User: The target is the archaeal transcriptional repressor NrdR, possibly a single domain of it. The site is a largely helical surface with adjoining loops, faced by two helices of a 74-residue minibinder.

Target sequence: MQCPYCDSQSSKVIDSRDTGGNVRRRRECSECERRFTTYETAEKLDIKIIKSDGTEEQFDENKIIEGVTRAAEKTSLTDSEIEEVVDEAKKSVRGEKEIRSKEIGEAVKKALKKRDEVAYMRFASVYDSFDDAESFLREAEQLQKN

Starting binder: SKLIRKALVKELIRFIRLQVKTLRIIKAMGPGAQKLAKRVKKKFQKIIYKLLVKIGEAKLKEKKEKEAEEAAHQ

Structure prediction before any mutation:
């Protein structure tokens, strides 16, 4: 946490209180000893999802986590890497008010492809229903390398 | 175990190509075959997913065997 007075990155929490949906913290800079207040709130992306059948739902990060975790099962992906995939997908859609479910799926696939080809193909096999067979064939050929 | 993974990947490629060929034949039958196309697509999807699970398991086994071999030389 950067001190607003001296730009030190070192501070300690001396008090915390709930303030009706936020956490208010009193901090003390380790270098200049000045005190300052920070506020923490949970991130919730307020994004409307348009599904292929025209129905709408609210963006739910937990659905992404579940899908990625299932695709990563029995792969070498770590919990940290799974978290990175989810965070990259969220970052790619952050700021949007309305997106199609396909856009979320593409963001997840892009993040998985950089990390594990098997997890990528597992996710895509459920999500895409093999609408792009040539892309799948190219990825399958990569699995033979090494 | 590398041979096992490569054999499974060859089978995966064969099924993906078979799905493409089969769905093209069904599409040529006309719009009345749409229900059949959906059923066939779903069956191929399940087979391909199961192969991907086995390929992932084979890759993990290869990694563990390599790590055990390296540890035995220390």
């Amino acid at each position: 946490m950067q001190c607003p007075y001296c730009d030190s990155q070192s501070s300690k929490v001396i008090d915390s209180r709930d303030t009706g949906g936020n956490v208010r913290r009193r901090r003390e800079c380790s270098e200049c000893e000045r005190r300052f207040t920070t506020y923490e709130t949970a991130e919730k992306l307020d994004i409307k999802i348009i599904k292929s059948d025209g129905t709408e739902e609210q963006f739910d990060e937990n659905k992404i986590i579940e899908g990625v975790t299932r695709a990563a099962e029995k792969t070498s992906l770590t919990d940290s890497e799974i978290e990175e995939v989810v965070d990259e997908a969220k970052k790619s859609v952050r700021g949007e008010k309305e997106i199609r479910s396909k856009e979320i799926g593409e963001a997840v696939k892009k993040a998985l492809k950089k990390r594990d080809e098997v997890a990528y193909m597992r996710f895509a096999s459920v999500y895409d229903s093999f609408d792009d067979a040539e892309s799948f064939l190219r990825e399958a050929e990569q699995l033979q390398k090494n | 175990s590398k041979l096992i993974r490569k054999a499974l990947v060859k089978e995966l490629i064969r099924f993906i190509r078979l799905q493409v060929k089969t769905l093209r034949i069904i599409k040529a039958m006309g719009p009345g075959a749409q229900k059949l196309a959906k059923r066939v697509k779903k069956k191929f999807q399940k087979i391909i997913y199961k192969l991907l699970v086995k390929i992932g398991e084979a890759k993990l086994k290869e990694k563990k065997e390599k790590e055990a071999e390296e540890a035995a030389h220390q």

How should I read the comparisons between mutants?

Model: Every structure and outcome here is a computed prediction of binding, with nothing measured. Each mutant is compared with the parent, meaning the best design so far.

User: What does I13F do in the binder's first helix?

Model: The modelled interface deteriorates. Ile13 rests against the target's Leu137, Ala140 and Glu141. A phenyl ring may be too bulky there, but the mutant cannot be placed reliably, so its contacts offer no explanation.

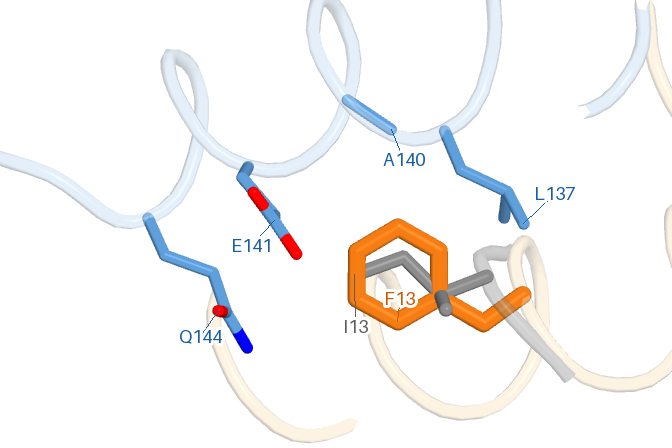
I13F, with the old side chain gray, the new one orange, and target residues Leu137, Ala140, Glu141 and Gln144 blue. In every panel, a dashed line is a polar contact in that particular model; some don't hold up in repeat predictions, and the text doesn't count them.

User: What about K6H?

Model: The modelled interface holds level. Lys6 only grazes the target's Gln144, whereas histidine lies against it and adds hydrogen bonding through the backbone. That brings no evident benefit, so the parent keeps lysine.

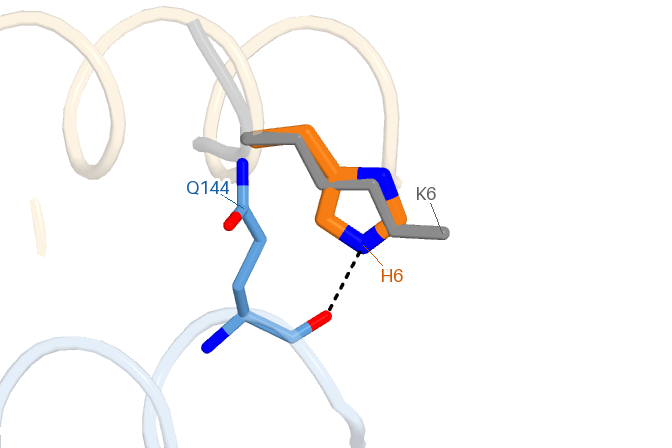
K6H beside target Gln144.

User: And histidine farther along, R17H?

Model: There is little change in the modelled interface. Arg17 touches the target's Leu137 and forms a salt bridge with its Glu141. Histidine retains only the leucine contact, suggesting that the bridge is dispensable.

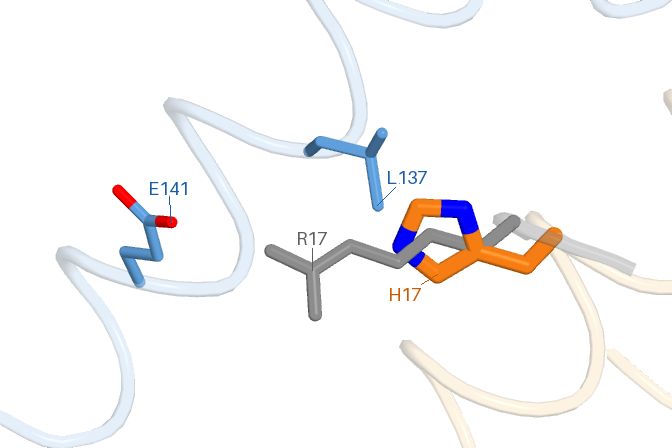
R17H with target Leu137 and Glu141.

User: How does A58E fare in the second helix?

Model: It leaves the modelled interface much as it was. Neither alanine nor glutamate makes lasting contact with the target.

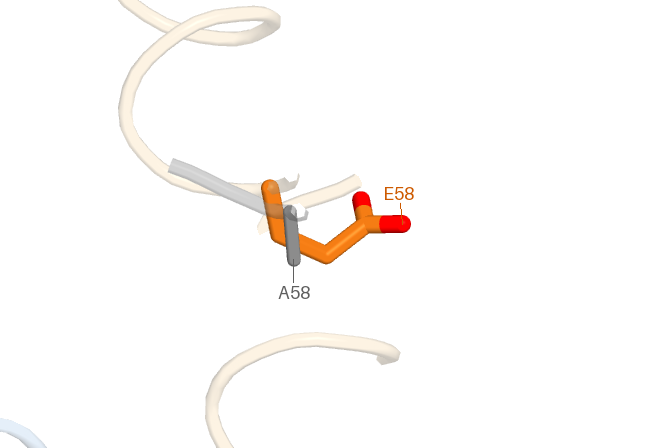
A58E, with no target residue near enough to show.

User: What happens with R5Q?

Model: The modelled interface is about as good as the parent's. Arg5 hydrogen-bonds to the target backbone at Leu143 and Asn146, while the shorter glutamine has no steady partner. Bonds so near the target's chain end may contribute little.

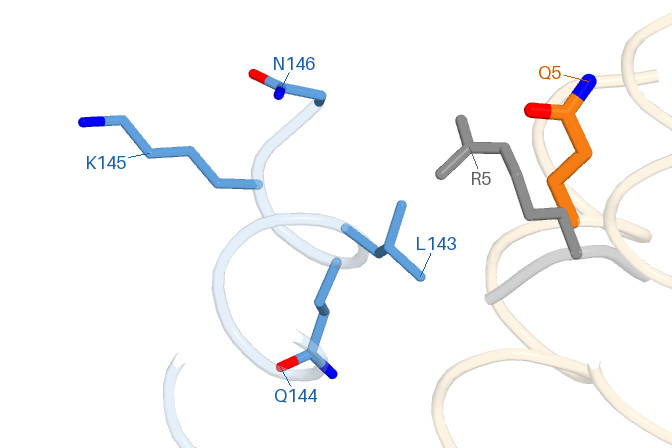
R5Q near target Leu143, Gln144, Lys145 and Asn146.

User: And I16V?

Model: The modelled interface improves, and this mutant becomes the parent. Ile16 meets the target's Leu137, but valine, one carbon smaller, meets both Phe136 and Leu137. The binder's Leu12 also shifts from target Ala140 to Phe136, while its Val9 reaches target Ala140 and its Lys59 reaches target Leu143. Trimming the side chain plausibly lets the helices settle together better.

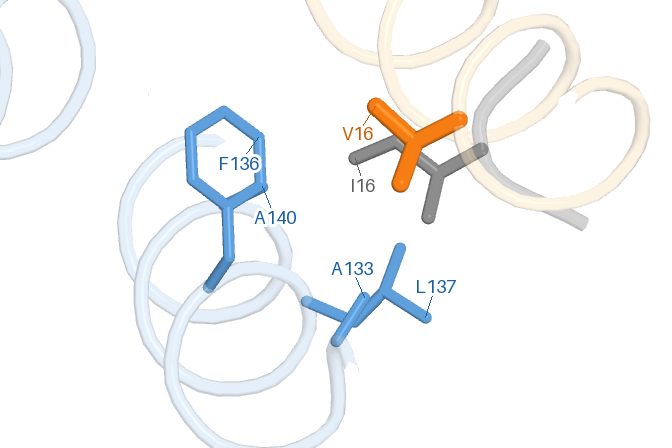
I16V among target Ala133, Phe136, Leu137 and Ala140.

User: What does the charge reversal K66E do?

Model: It makes no real difference to the modelled interface. This position lies late in the second helix, where neither side chain engages the target steadily.

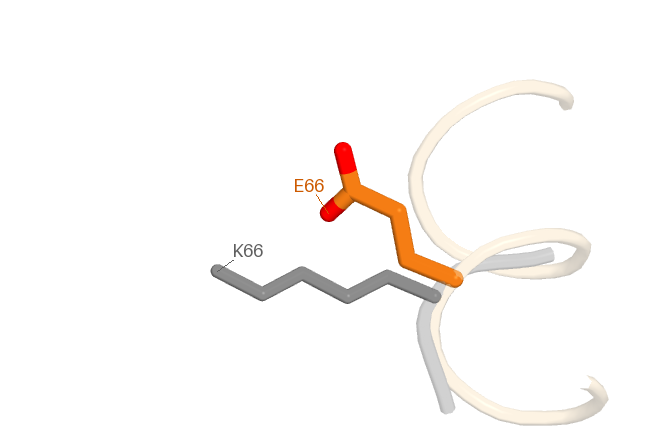
K66E, with no target residue within drawing range.

User: How about V9Y?

Model: Here the modelled interface deteriorates. Val9 nestles against the target's Ala140, Leu143 and Gln144, and tyrosine gives up Ala140. The binder's Arg5 loses its bond to target Leu143, and its Leu12 and Ile13 part from target Phe136 and Leu137, respectively. New contacts appear farther along, including a salt bridge from binder Arg24 to target Glu134, so the large ring may tilt the helix.

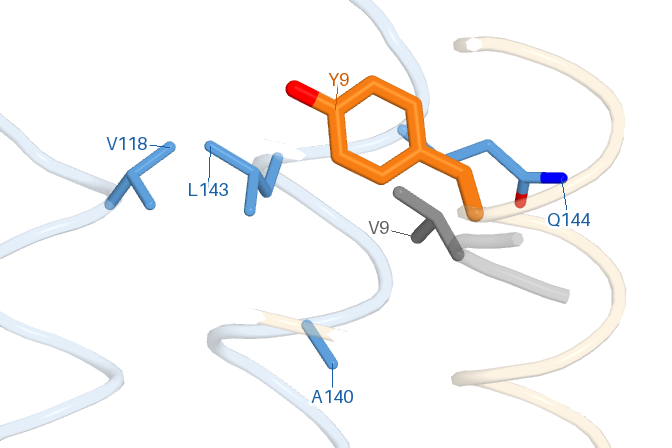
V9Y with target Val118, Ala140, Leu143 and Gln144.

User: What comes of L60K?

Model: The modelled interface deteriorates with this mutation. Leu60 covers the target loop of Lys74, Thr75 and Ser76, which lysine merely brushes, and binder Leu12 loses target Phe136. A nonpolar side chain probably suits this spot better than a positive charge close to the target's own lysine.

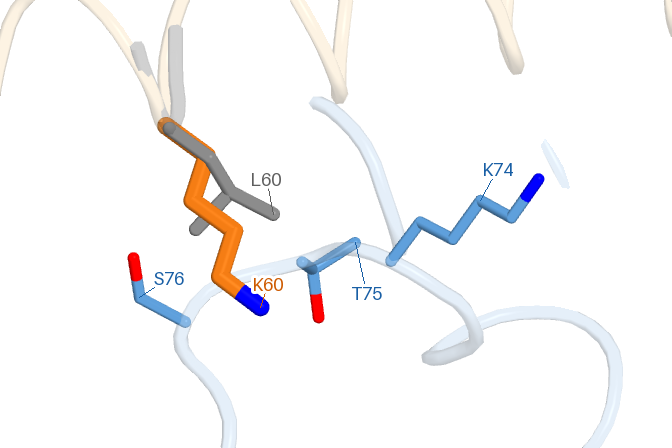
L60K beside target Lys74, Thr75 and Ser76.

User: And Q45M?

Model: This mutant's modelled interface deteriorates. Gln45 donates a hydrogen bond to the backbone of the target's Ser125. Methionine cannot do that and only skims Ser125, Val126, Ser129 and Phe130 on the target, apparently giving up a polar contact without gaining a snug fit.

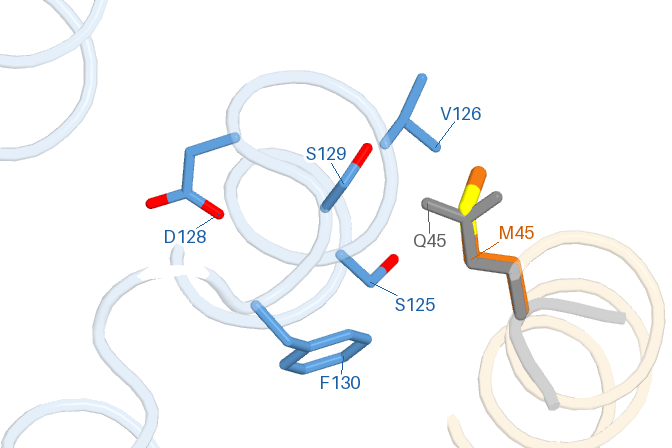
Q45M with target Ser125, Val126, Asp128, Ser129 and Phe130.

User: What is the effect of V53E?

Model: Overall, the modelled interface stays level. Val53 hardly reaches the target's Arg122. Glutamate forms a salt bridge with target Lys74 but also approaches the like-charged Glu73, and contacts elsewhere drop away, including a bridge from binder Lys59 to target Glu117. The gains and losses may cancel.

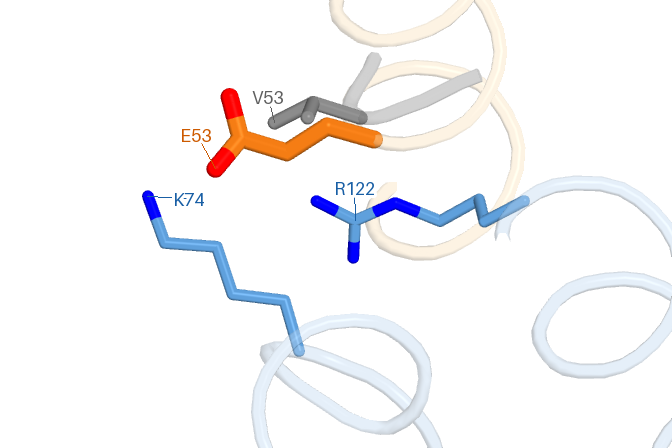
V53E with target Lys74 and Arg122.

User: What about Q19L?

Model: The modelled interface improves greatly, and Q19L joins I16V in the parent. Both glutamine and leucine lie against the target's Phe130, so the likely difference is chemical: leucine offers the aromatic ring a hydrocarbon surface, with no polar amide to strip of water.

The binder's Leu12, Ile13 and Val20 also gain contact with target Ala140, Gln144 and Ala133, respectively. In exchange, its Arg5, Val9 and Leu12 lose their links to target Leu143, Ala140 and Phe136.

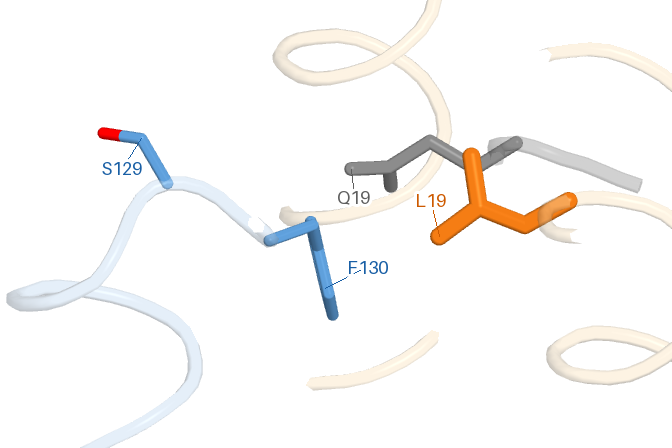
Q19L beside target Ser129 and Phe130.

User: How does Y49D turn out?

Model: It improves the modelled interface and is carried forward. Tyr49 leans on the target's Arg122 and Val126 and hydrogen-bonds to the backbone of its Arg70. Aspartate trades these for a salt bridge with Arg122, while binder Gln45 settles against target Ser125. Matching the arginine's charge seems more useful than covering it with a ring.

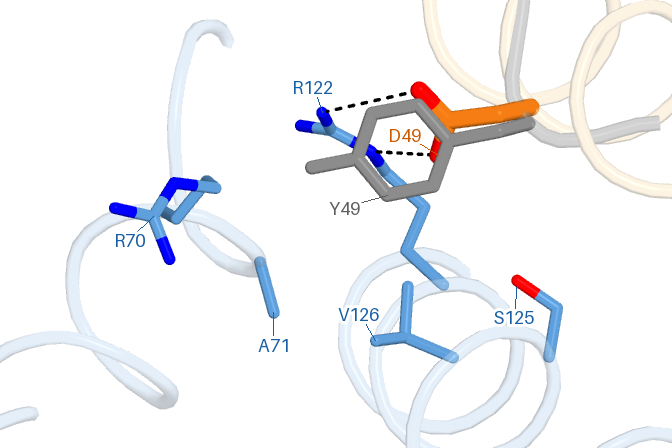
Y49D with target Arg70, Ala71, Arg122, Ser125 and Val126.

User: And R24K?

Model: The modelled interface is essentially unchanged. Arginine and lysine both pair with the target's Glu134, so either positive side chain appears to serve. Arg24 stays.

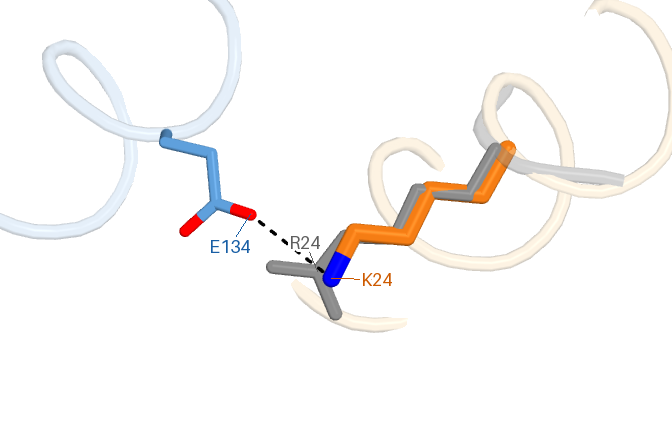
R24K facing target Glu134.

User: What does K41I do?

Model: No clear shift appears in the modelled interface. Lys41 touches the target's Ser129 and Phe130, bonds to that serine's backbone and forms a salt bridge with target Asp131. Isoleucine only rests on Ser129, while binder Gln45 swaps close packing for a backbone hydrogen bond at target Ser125. The lysine's many contacts may be worth less than they look.

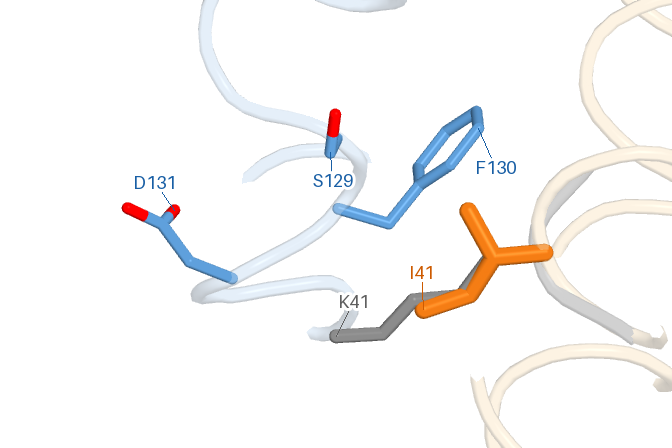
K41I beside target Ser129, Phe130 and Asp131.

User: How about L12M?

Model: The modelled interface neither improves nor deteriorates appreciably. Leucine and methionine both contact the target's Ala140, consistent with their similar size and nonpolar character.

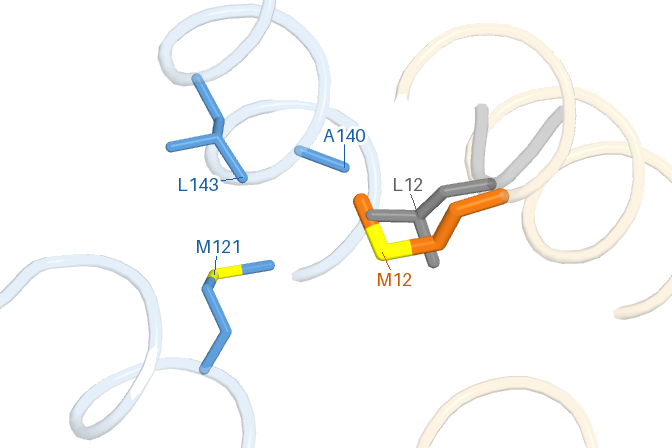
L12M with target Met121, Ala140 and Leu143.

User: What happens with L19K?

Model: The modelled interface deteriorates sharply. Leu19 sits against the target's Phe130, whereas lysine finds no stable contact. The binder's Leu12 and Ile13 lose target Ala140 and Gln144, and its Arg17 loses the bridge to target Glu141. New contacts from binder Lys2 and Arg5 to the target's chain end do not compensate. With leucine ahead of both glutamine and lysine, this position appears to need a nonpolar side chain.

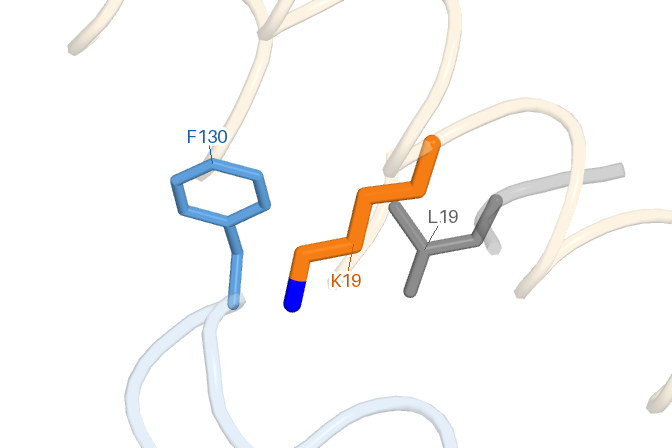
L19K next to target Phe130.

User: And V53R?

Model: The modelled interface remains comparable. In this parent Val53 contacts the target's Arg122, as does arginine, although binder Glu57 loses its salt bridge to target Lys74. Since glutamate also makes little difference, position 53 seems tolerant of either charge.

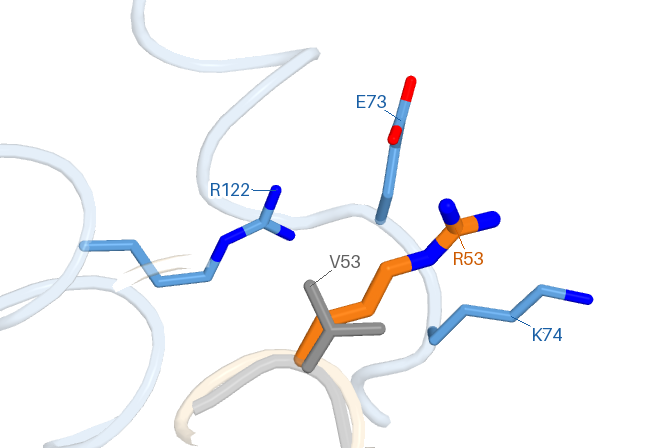
V53R with target Glu73, Lys74 and Arg122.

User: What is the result of E57P?

Model: The modelled interface deteriorates. Glu57 lies along the target's Lys74 and pairs with its charge. Proline instead meets target Thr75 and Ser76, which binder Leu60 loses, and binder Ala58 makes new backbone hydrogen bonds to target Asp116 and Glu117. V53R loses the same salt bridge without evident cost, so distortion of the helix by proline is the likelier cause.

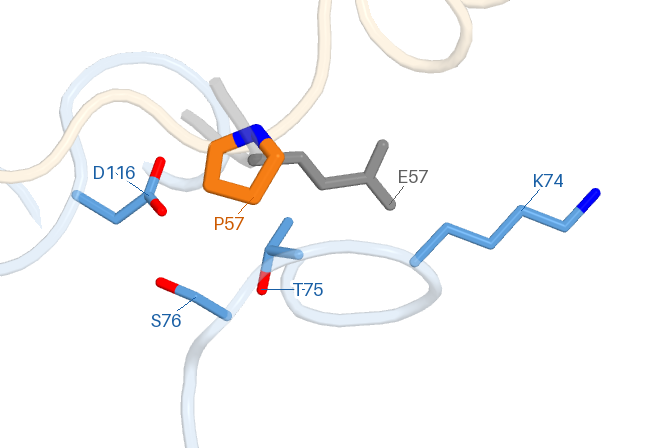
E57P, with the old binder overlaid on the new pose, near target Lys74, Thr75, Ser76 and Asp116.

User: Which design comes out best overall?

Model: It is I16V+Q19L+Y49D, whose modelled interface is greatly improved over the start and is predicted with confidence.

Its sequence: SKLIRKALVKELIRFVRLLVKTLRIIKAMGPGAQKLAKRVKKKFQKIIDKLLVKIGEAKLKEKKEKEAEEAAHQ

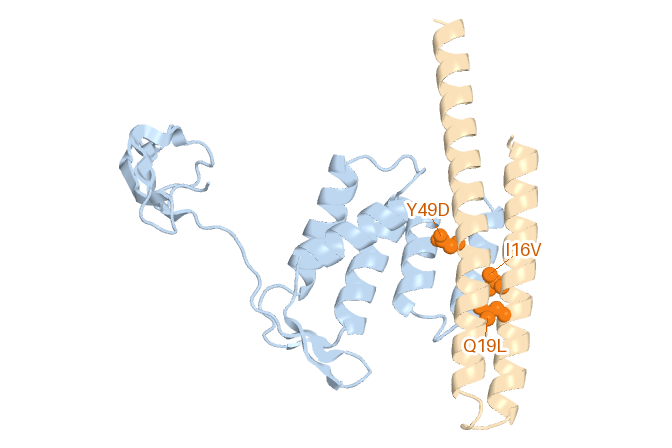
The whole final complex, with the target pale blue, the binder pale orange and the side chains changed by I16V+Q19L+Y49D as orange spheres.

User: So what does this target want from a binder?

Model: The predictions favor a nonpolar face of modestly sized side chains on the first helix. Leu19 against the target's Phe130 matters most, with compact Val16 against target Phe136 and Leu137. The binder's Val9, Leu12 and Ile13 continue that face along the target helix from Ala140 to Gln144.

On the second helix, they favor acidic Asp49 opposite target Arg122, polar Gln45 by target Ser125, and nonpolar Leu60 on the target loop at Thr75 and Ser76. The binder's Ile48 and Leu52 also sit in the interface, though no mutant probes them. Binder positions 5, 6, 17, 24, 41, 53, 58 and 66 tolerate the substitutions tried.

The predictions argue against aromatic bulk at binder positions 9 and probably 13, a polar or charged residue at 19, methionine at 45, proline at 57 and lysine at 60.